Scientist: The target is the recombination protein RecR from Psychrobacter: MALHLLSKKRPQGMALAQALDEAMRDIVECQRCHSFSDEAVCPLCQDPRRDDGLLCVVETAADVMAIEQTAGYRGRYFVLGGHLSPIDGISADDLNIDQLVWRVKQEPVEEIILATGTTVEGQTTAHFISEAVSRHVNKVTRLAQGDTDGRRA

The starting minibinder is: DDPAREFVRSFIRIFIESDDDNFEPYSEPFRELLSAIPPDNLQLYYLIAKKLAKKFDPGSDLARFIKFFIEELEEVFRELFRRRRRRRR

A model of the two together, with the target as the first chain:
């Protein structure tokens, strides 16, 4: 009977609600990559198997998970928190770019892989970052992406 | 209206309405729930789901429900990556 199932599910639903509230209170920004984490330094940044010489720069934390799911990438990540947007008034000061530059000066980063979006904003952001970091690393590359969908005027 | 509160309400409702042993019919409701989340926040909800999975016994109905949600989220991440490379043919 449906009422029997609902009575069984309500205590579990209340436990789920409590656990959700606790989980949301526990989330912080990773001190190294600025992705979301339940630890001060996230598990990806703690993973000793990752190649410290490769740093993949993305716009958002969701991009990290997208690359992790499909790309086979074995380096580290850095999350900018968005992209440059003159129309929206978003400048370099509104992004984690200063922190990125600081990190590449302090750590043995050999190659930066720019994985911002294919839009004009993403390409503008990638260019700005390349100029800001190129003297501190051996190589700056752009993540290979599909070509025509991100084209903007 | 708080997007996090709306997520919590919808997520719990899907659980309460689900079958204990068969969550496959809920793939579409999860995708609708996820479509309302700004892409920038999807990783946040992935972490929340991973933390939830640790709170409950691995064989429990709640743990299986949460694992199924995590699987749907992982597919959304793969779709986001494909879209960024989809100037395929």
């Amino acid at each position: 009977m449906a009422l029997h199932l609902l009575s069984k599910k309500r205590p579990q639903g209340m436990a789920l609600a409590q656990a959700l509230d606790e989980a949301m209170r526990d989330i912080v920004e990773c001190q190294r990559c600025h992705s979301f984490s339940d630890e001060a330094v996230c598990p990806l940044c703690q993973d000793p198997r990752r190649d410290d010489g490769l740093l993949c720069v993305v716009e958002t934390a969701a991009d990290v998970m997208a690359i992790e799911q499909t790309a086979g990438y074995r380096g580290r990540y850095f999350v900018l928190g968005g992209h440059l947007s003159p129309i929206d008034g978003i400048s370099a000061d509104d992004l984690n770019i200063d922190q990125l530059v600081w990190r590449v000066k302090q750590e043995p980063v050999e190659e930066i892989i720019l994985a911002t979006g294919t839009t004009v904003e993403g390409q503008t952001t990638a260019h700005f970052i390349s100029e800001a970091v190129s003297r501190h690393v051996n190589k700056v590359t752009r993540l290979a992406q599909g070509d025509t969908d991100g084209r903007r005027a | 209206d708080d997007p996090a509160r709306e997520f919590v309400r919808s997520f719990i409702r899907i659980f309460i309405e689900s079958d204990d042993d068969n969550f496959e019919p809920y793939s579409e409701p999860f995708r609708e729930l996820l479509s309302a989340i700004p892409p920038d926040n999807l990783q946040l909800y992935y972490l929340i789901a991973k933390k939830l999975a640790k709170k409950f016994d691995p064989g429990s109905d709640l743990a299986r429900f949460i694992k199924f949600f995590i699987e749907e989220l992982e597919e959304v991440f793969r779709e986001l990556f494909r879209r960024r490379r989809r100037r395929r043919r």

Colleague: Every structure and outcome here is a model's prediction, plausible but untested by experiment.

Scientist: The first design mutates the binder with F7N, F11M, L44F and L62V. F7 grazes target L20 and M24, F11 and L62 touch target L16, and L44 rests on target I27 and F36. Would you keep it or drop it?

Colleague: Drop it; predicted binding suffers. The model cannot place it confidently, so no single mutation can be blamed.

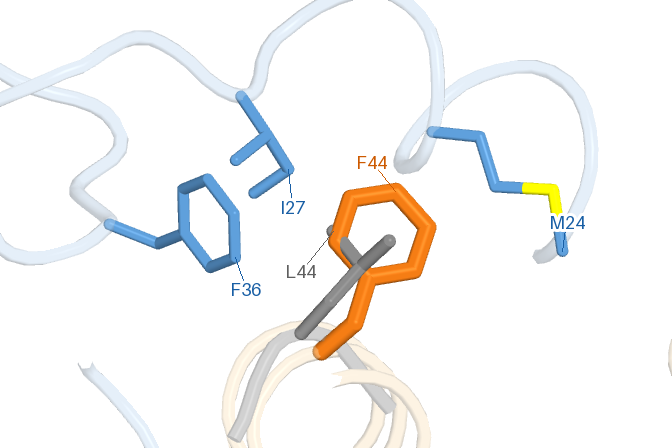
L44F near target M24, I27 and F36, with the old side chain gray, the new one orange and target residues blue. In every panel, a dashed line is a polar contact in that particular model; some don't hold up in repeat predictions, and the text doesn't count them.

Scientist: Binder D20 forms a salt bridge with target K9, and L52 lies against target L16, A19 and L20. Is D20G with L52M expected to gain binding?

Colleague: No, it is predicted to lose binding. Methionine keeps those neighbors, but glycine gives up the bridge and binder helix 1 loses contacts. Either change might contribute.

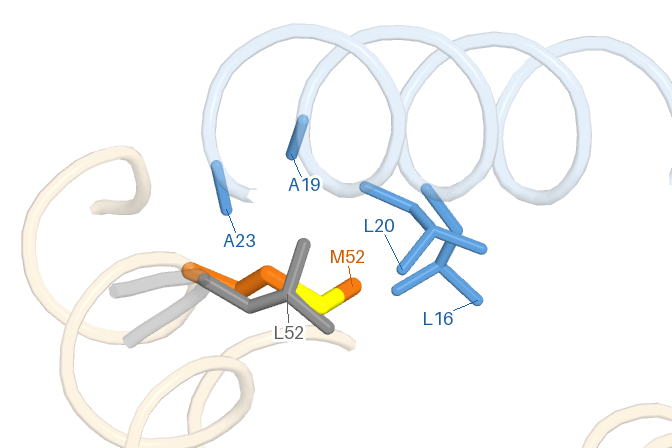
L52M beside target L16, A19, L20 and A23.

Scientist: Imagine K51Y, F56Y, E74F and R87E together. K51 pairs with target D26 and D38, F56 covers target A15, L16 and A19, E74 touches target Q69, and R87 has no steady partner. How would modelled affinity compare?

Colleague: Predicted affinity is far lower, with no reliable pose. Removing a positive charge between two aspartates is one possible cause.

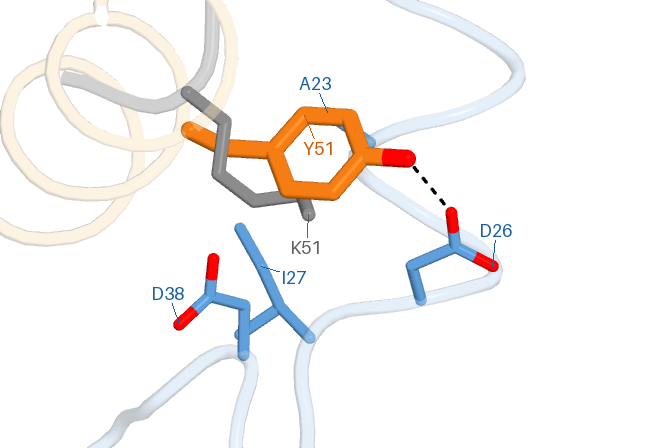
K51Y beside target A23, D26, I27 and D38.

Scientist: What does R87E alone, at that unengaged loop position, do to computed affinity?

Colleague: It leaves predicted affinity about the same. E87 gains a backbone hydrogen bond with target T118, while binder R78 loses its bond to target Q69. So this mutation alone doesn't explain the previous loss.

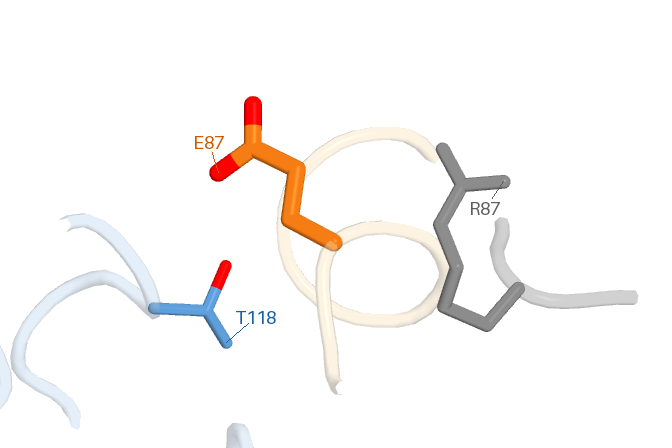
R87E near target T118, with the old binder laid onto the new pose.

Scientist: L44P replaces the helix 3 leucine on target I27 and F36. Is it predicted to bind better or worse than the running best?

Colleague: Neither, in the model, so we keep the starting design. Proline holds F36 and loses I27, suggesting leucine's extra reach is dispensable.

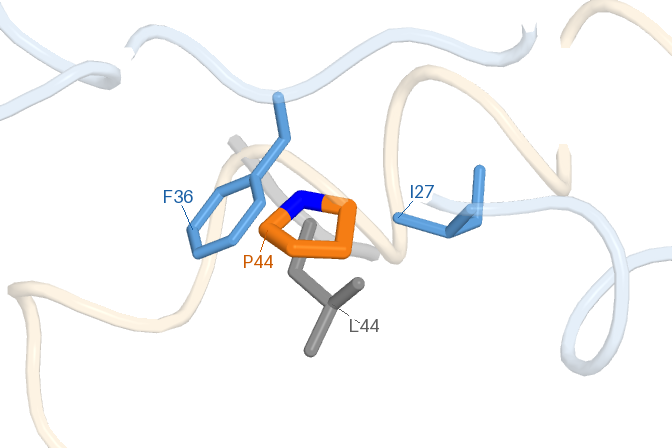
L44P beside target I27 and F36.

Scientist: Is L44R tolerated at that same hydrophobic contact?

Colleague: Yes, and predicted affinity improves greatly, making this the running best. R44 touches target F36, and binder F65 and I66 now reach target L16. Arginine's long stem can lie against a ring with its charge exposed, but the contacts don't explain so large a gain.

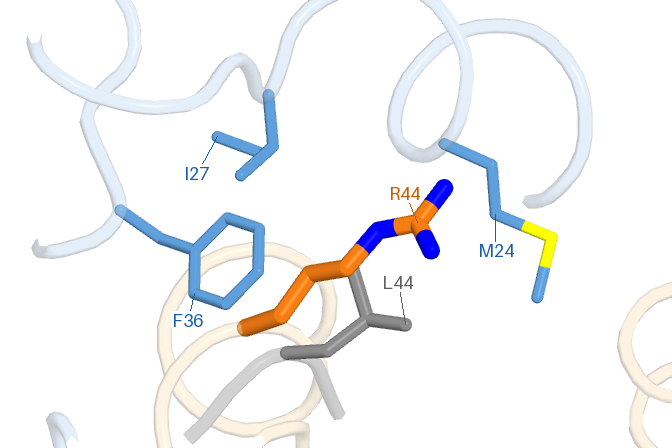
L44R near target M24, I27 and F36.

Scientist: Next come S18E, Q43V, L47H and D61L. S18 hydrogen-bonds to target K9, Q43 to the backbone of target F36, L47 touches target I27 and F36, and D61 brushes target Q12. Keep or drop?

Colleague: Drop it; predicted binding suffers badly. H47 picks up a bond to F36's backbone, but V43 loses its own, and E18 and L61 find no steady partner. The lost hydrogen bonds may matter.

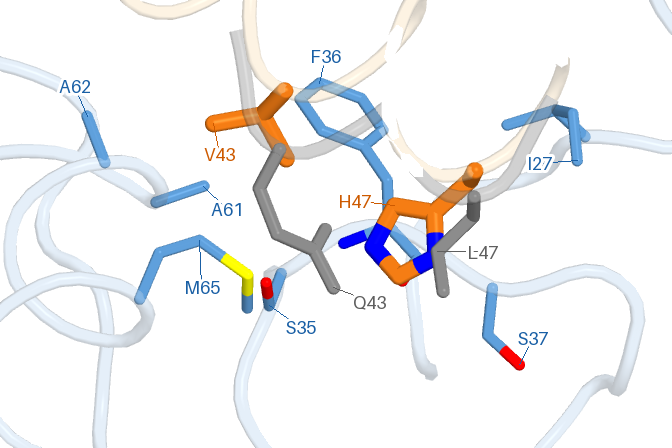
Q43V and L47H among target I27, S35, F36, S37, A61, A62 and M65.

Scientist: V8 sits on target L20 and M24, while R84 skims target D63 and G117. Is V8K with R84L a predicted gain-of-binding design?

Colleague: No, the prediction is neutral, so neither is kept. K8 forms a salt bridge with target D21 but leaves M24, and L84 makes little contact. Gains and losses may cancel.

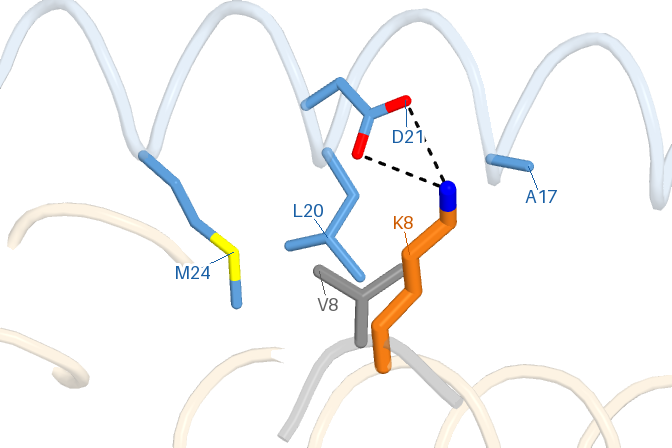
V8K beside target A17, L20, D21 and M24.

Scientist: Picture the running best with A4F, F11Y, Y45E and L52G. A4 and Y45 meet target M24, and F11 and L52 both contact target L16 and L20. How does modelled affinity compare?

Colleague: It is predicted to be much lower. F4 settles on M24, but E45 disengages, Y11 loses L16, and G52 hardly touches the target. Thinner hydrophobic packing, and a glycine loosening helix 3, could both contribute.

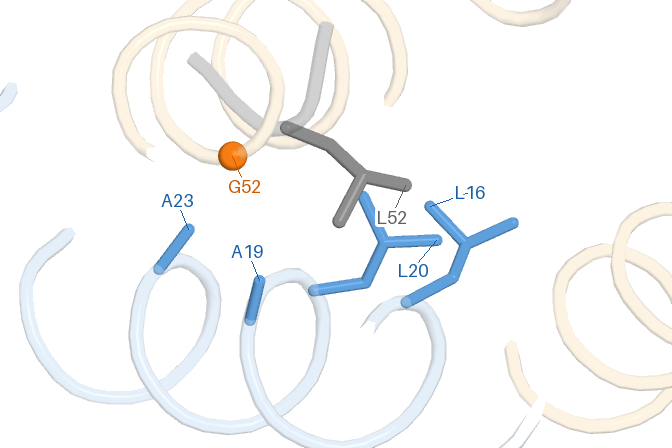
L52G beside target L16, A19, L20 and A23.

Scientist: F77 lies on target A62 and M65, and R85 has no stable contact. What do F77W and R85T do to computed affinity?

Colleague: They reduce it, in the prediction. The larger ring gains no partners, T85 only grazes target G146, and binder Y46 loses M65. Tryptophan may crowd this spot, though its effect isn't isolated.

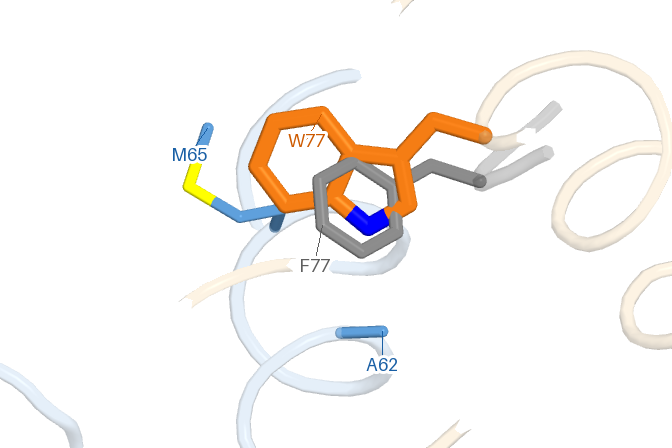
F77W against target A62 and M65.

Scientist: R86, in the tail, also lacks a steady partner. Is R86H expected to bind better or worse?

Colleague: About the same, by prediction. Histidine finds no partner either, which probably explains it, and the mutation isn't kept.

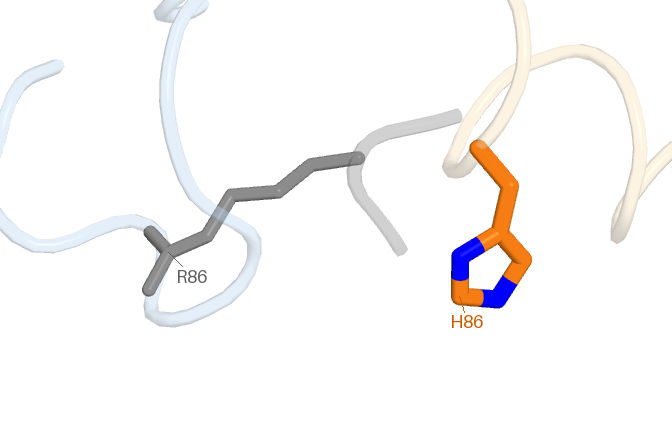
R86H, with the old binder laid onto the new pose and no target residue close enough to draw.

Scientist: Are V8K, S18N, L52A and R88H tolerated together? V8 touches target L20 and M24, S18 bonds to target K9, L52 contacts target L16, A19 and L20, and R88 is unengaged.

Colleague: Yes, predicted affinity even improves, and all four enter the running best. K8 bridges to target D21, N18 keeps the backbone bond to K9, A52 touches only A19, and H88 brushes target A144 and Q145. Alanine favors a helix more than glycine does, but credit can't be divided, and that bridge also appeared in a neutral design.

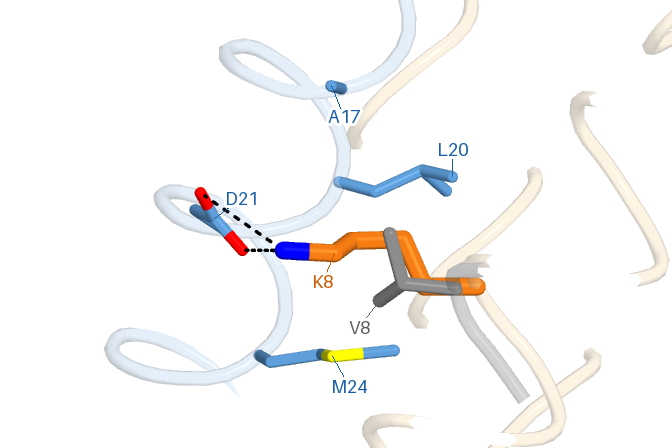
V8K near target A17, L20, D21 and M24.

Scientist: Would you keep L47A with R85F? L47 rests on target I27 and F36, and R85 still has no steady contact.

Colleague: Keep both; predicted binding improves, giving a new running best. A47 retains I27, while F85 nestles against target D63, I67, A115 and L143. An aromatic ring suits that mostly hydrophobic patch and plausibly helps, though the mutations come only as a pair.

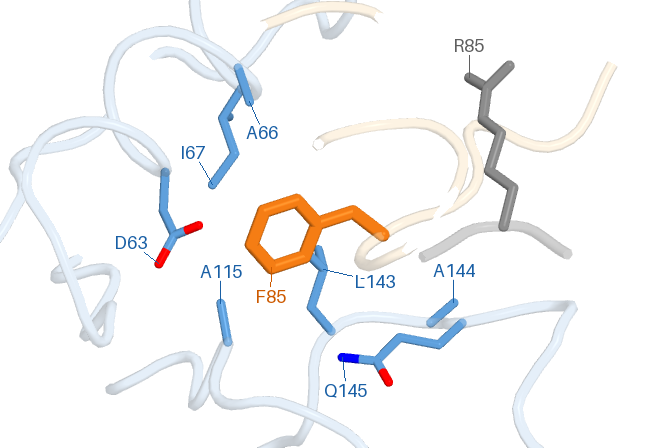
R85F among target D63, A66, I67, A115, L143, A144 and Q145, with the old binder laid onto the new pose.

Scientist: Are F7W, F11Q, F56Y and F81I together expected to gain binding? F7 touches target M24, F11 target L16 and L20, F56 target A15 and A19, and F81 target A66, I67, T70 and A71.

Colleague: No, the predicted loss is large, and no trustworthy pose emerges. Altering four packed rings at once probably disrupts the hydrophobic fit.

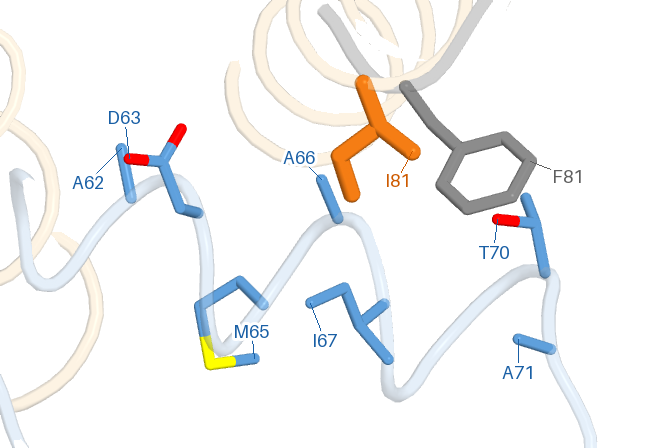
F81I near target A62, D63, M65, A66, I67, T70 and A71, with the variant laid onto the earlier design's pose.

Scientist: Suppose the only change is F56W, at the ring covering target A15 and A19. How would modelled affinity compare?

Colleague: Far lower, the model predicts. W56 leaves both alanines and just grazes target L16, and binder K55 also loses A19. The spot may fit phenylalanine closely, which is consistent with both designs carrying F56Y faring badly.

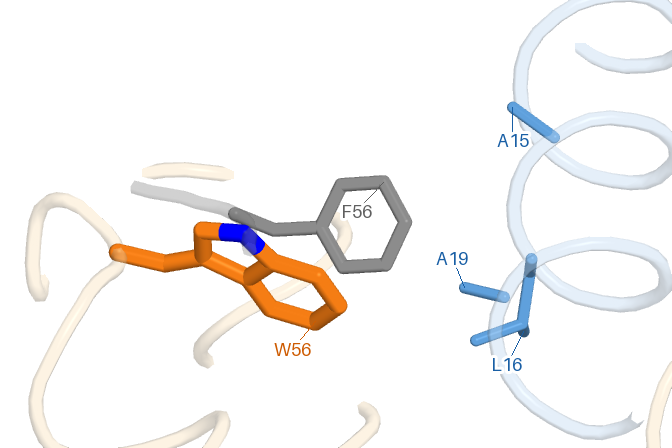
F56W beside target A15, L16 and A19.

Scientist: I48 contacts target A23, M24 and I27. What does I48V do to computed affinity?

Colleague: Predicted affinity holds steady. Valine reaches all three, so the extra carbon seems unnecessary. The running best keeps isoleucine.

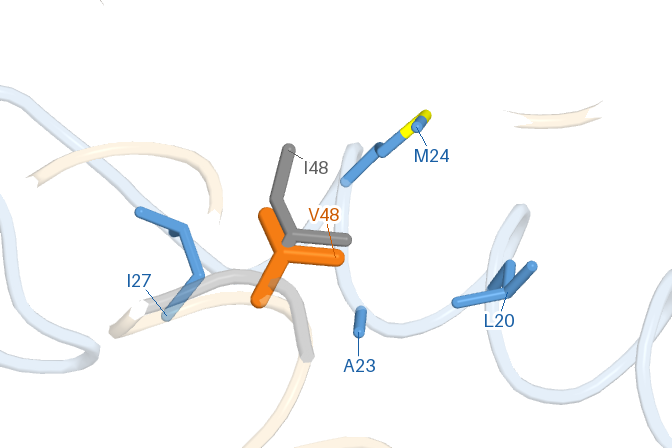
I48V beside target L20, A23, M24 and I27.

Scientist: Is a design with I12V, D19N, Y45H and E74P predicted to bind better or worse? I12 touches target L16, A17 and L20, D19 and Y45 skim target K9 and M24 respectively, and E74 meets target Q69.

Colleague: Much worse, in the prediction, with no confident placement. Proline could disrupt helix 4, but the other mutations can't be cleared.

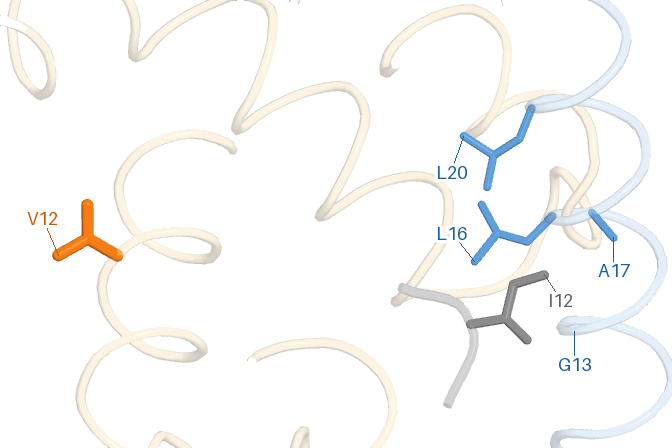
I12V near target G13, L16, A17 and L20, with the variant laid onto the earlier design's pose.

Scientist: Which design is best overall?

Colleague: The one carrying V8K, S18N, L44R, L47A, L52A, R85F and R88H, predicted to bind far better than the start: DDPAREFKRSFIRIFIENDDDNFEPYSEPFRELLSAIPPDNLQRYYAIAKKAAKKFDPGSDLARFIKFFIEELEEVFRELFRRRFRRHR

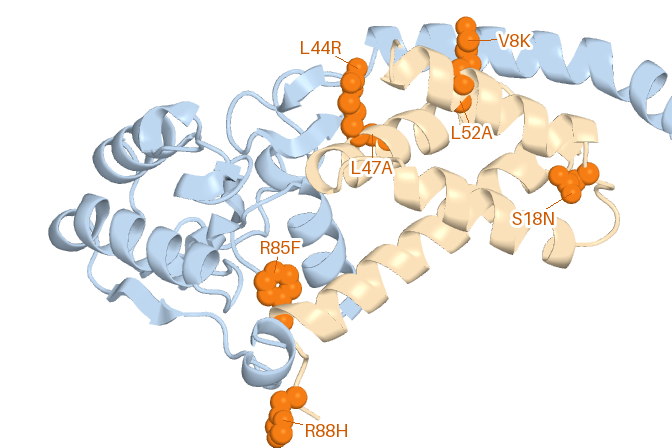
The final complex, with the target pale blue, the binder pale orange and side chains that differ from the start as orange spheres.

Scientist: What does this target want from a binder?

Colleague: The predictions favor hydrophobic cover on two target helices. Binder F7, F11, I12, F15, I48 and F56 line the stretch from target A15 to M24. Binder F77, F81 and F85 cover target A62 to A71, with F85 also reaching target A115 and L143. Arginine at binder position 44, against target F36, gives the clearest single gain.

Polar partners complete the modelled interface: binder K8, K51 and K55 pair with target D21, D38 and E22, and binder R84 with target E59 and D63. Binder N18 and Q43 hydrogen-bond to target K9 and F36. Alanine suffices at binder positions 47 and 52, valine at 48, and tail positions 86 and 87 appear permissive.

The predictions argue most directly against tryptophan at 56. Less certainly, since these came in combinations, they disfavor tyrosine at 56, tryptophan at 77, glycine at 52, proline at 74, and removing the polar contacts at 18, 20, 43 or 51.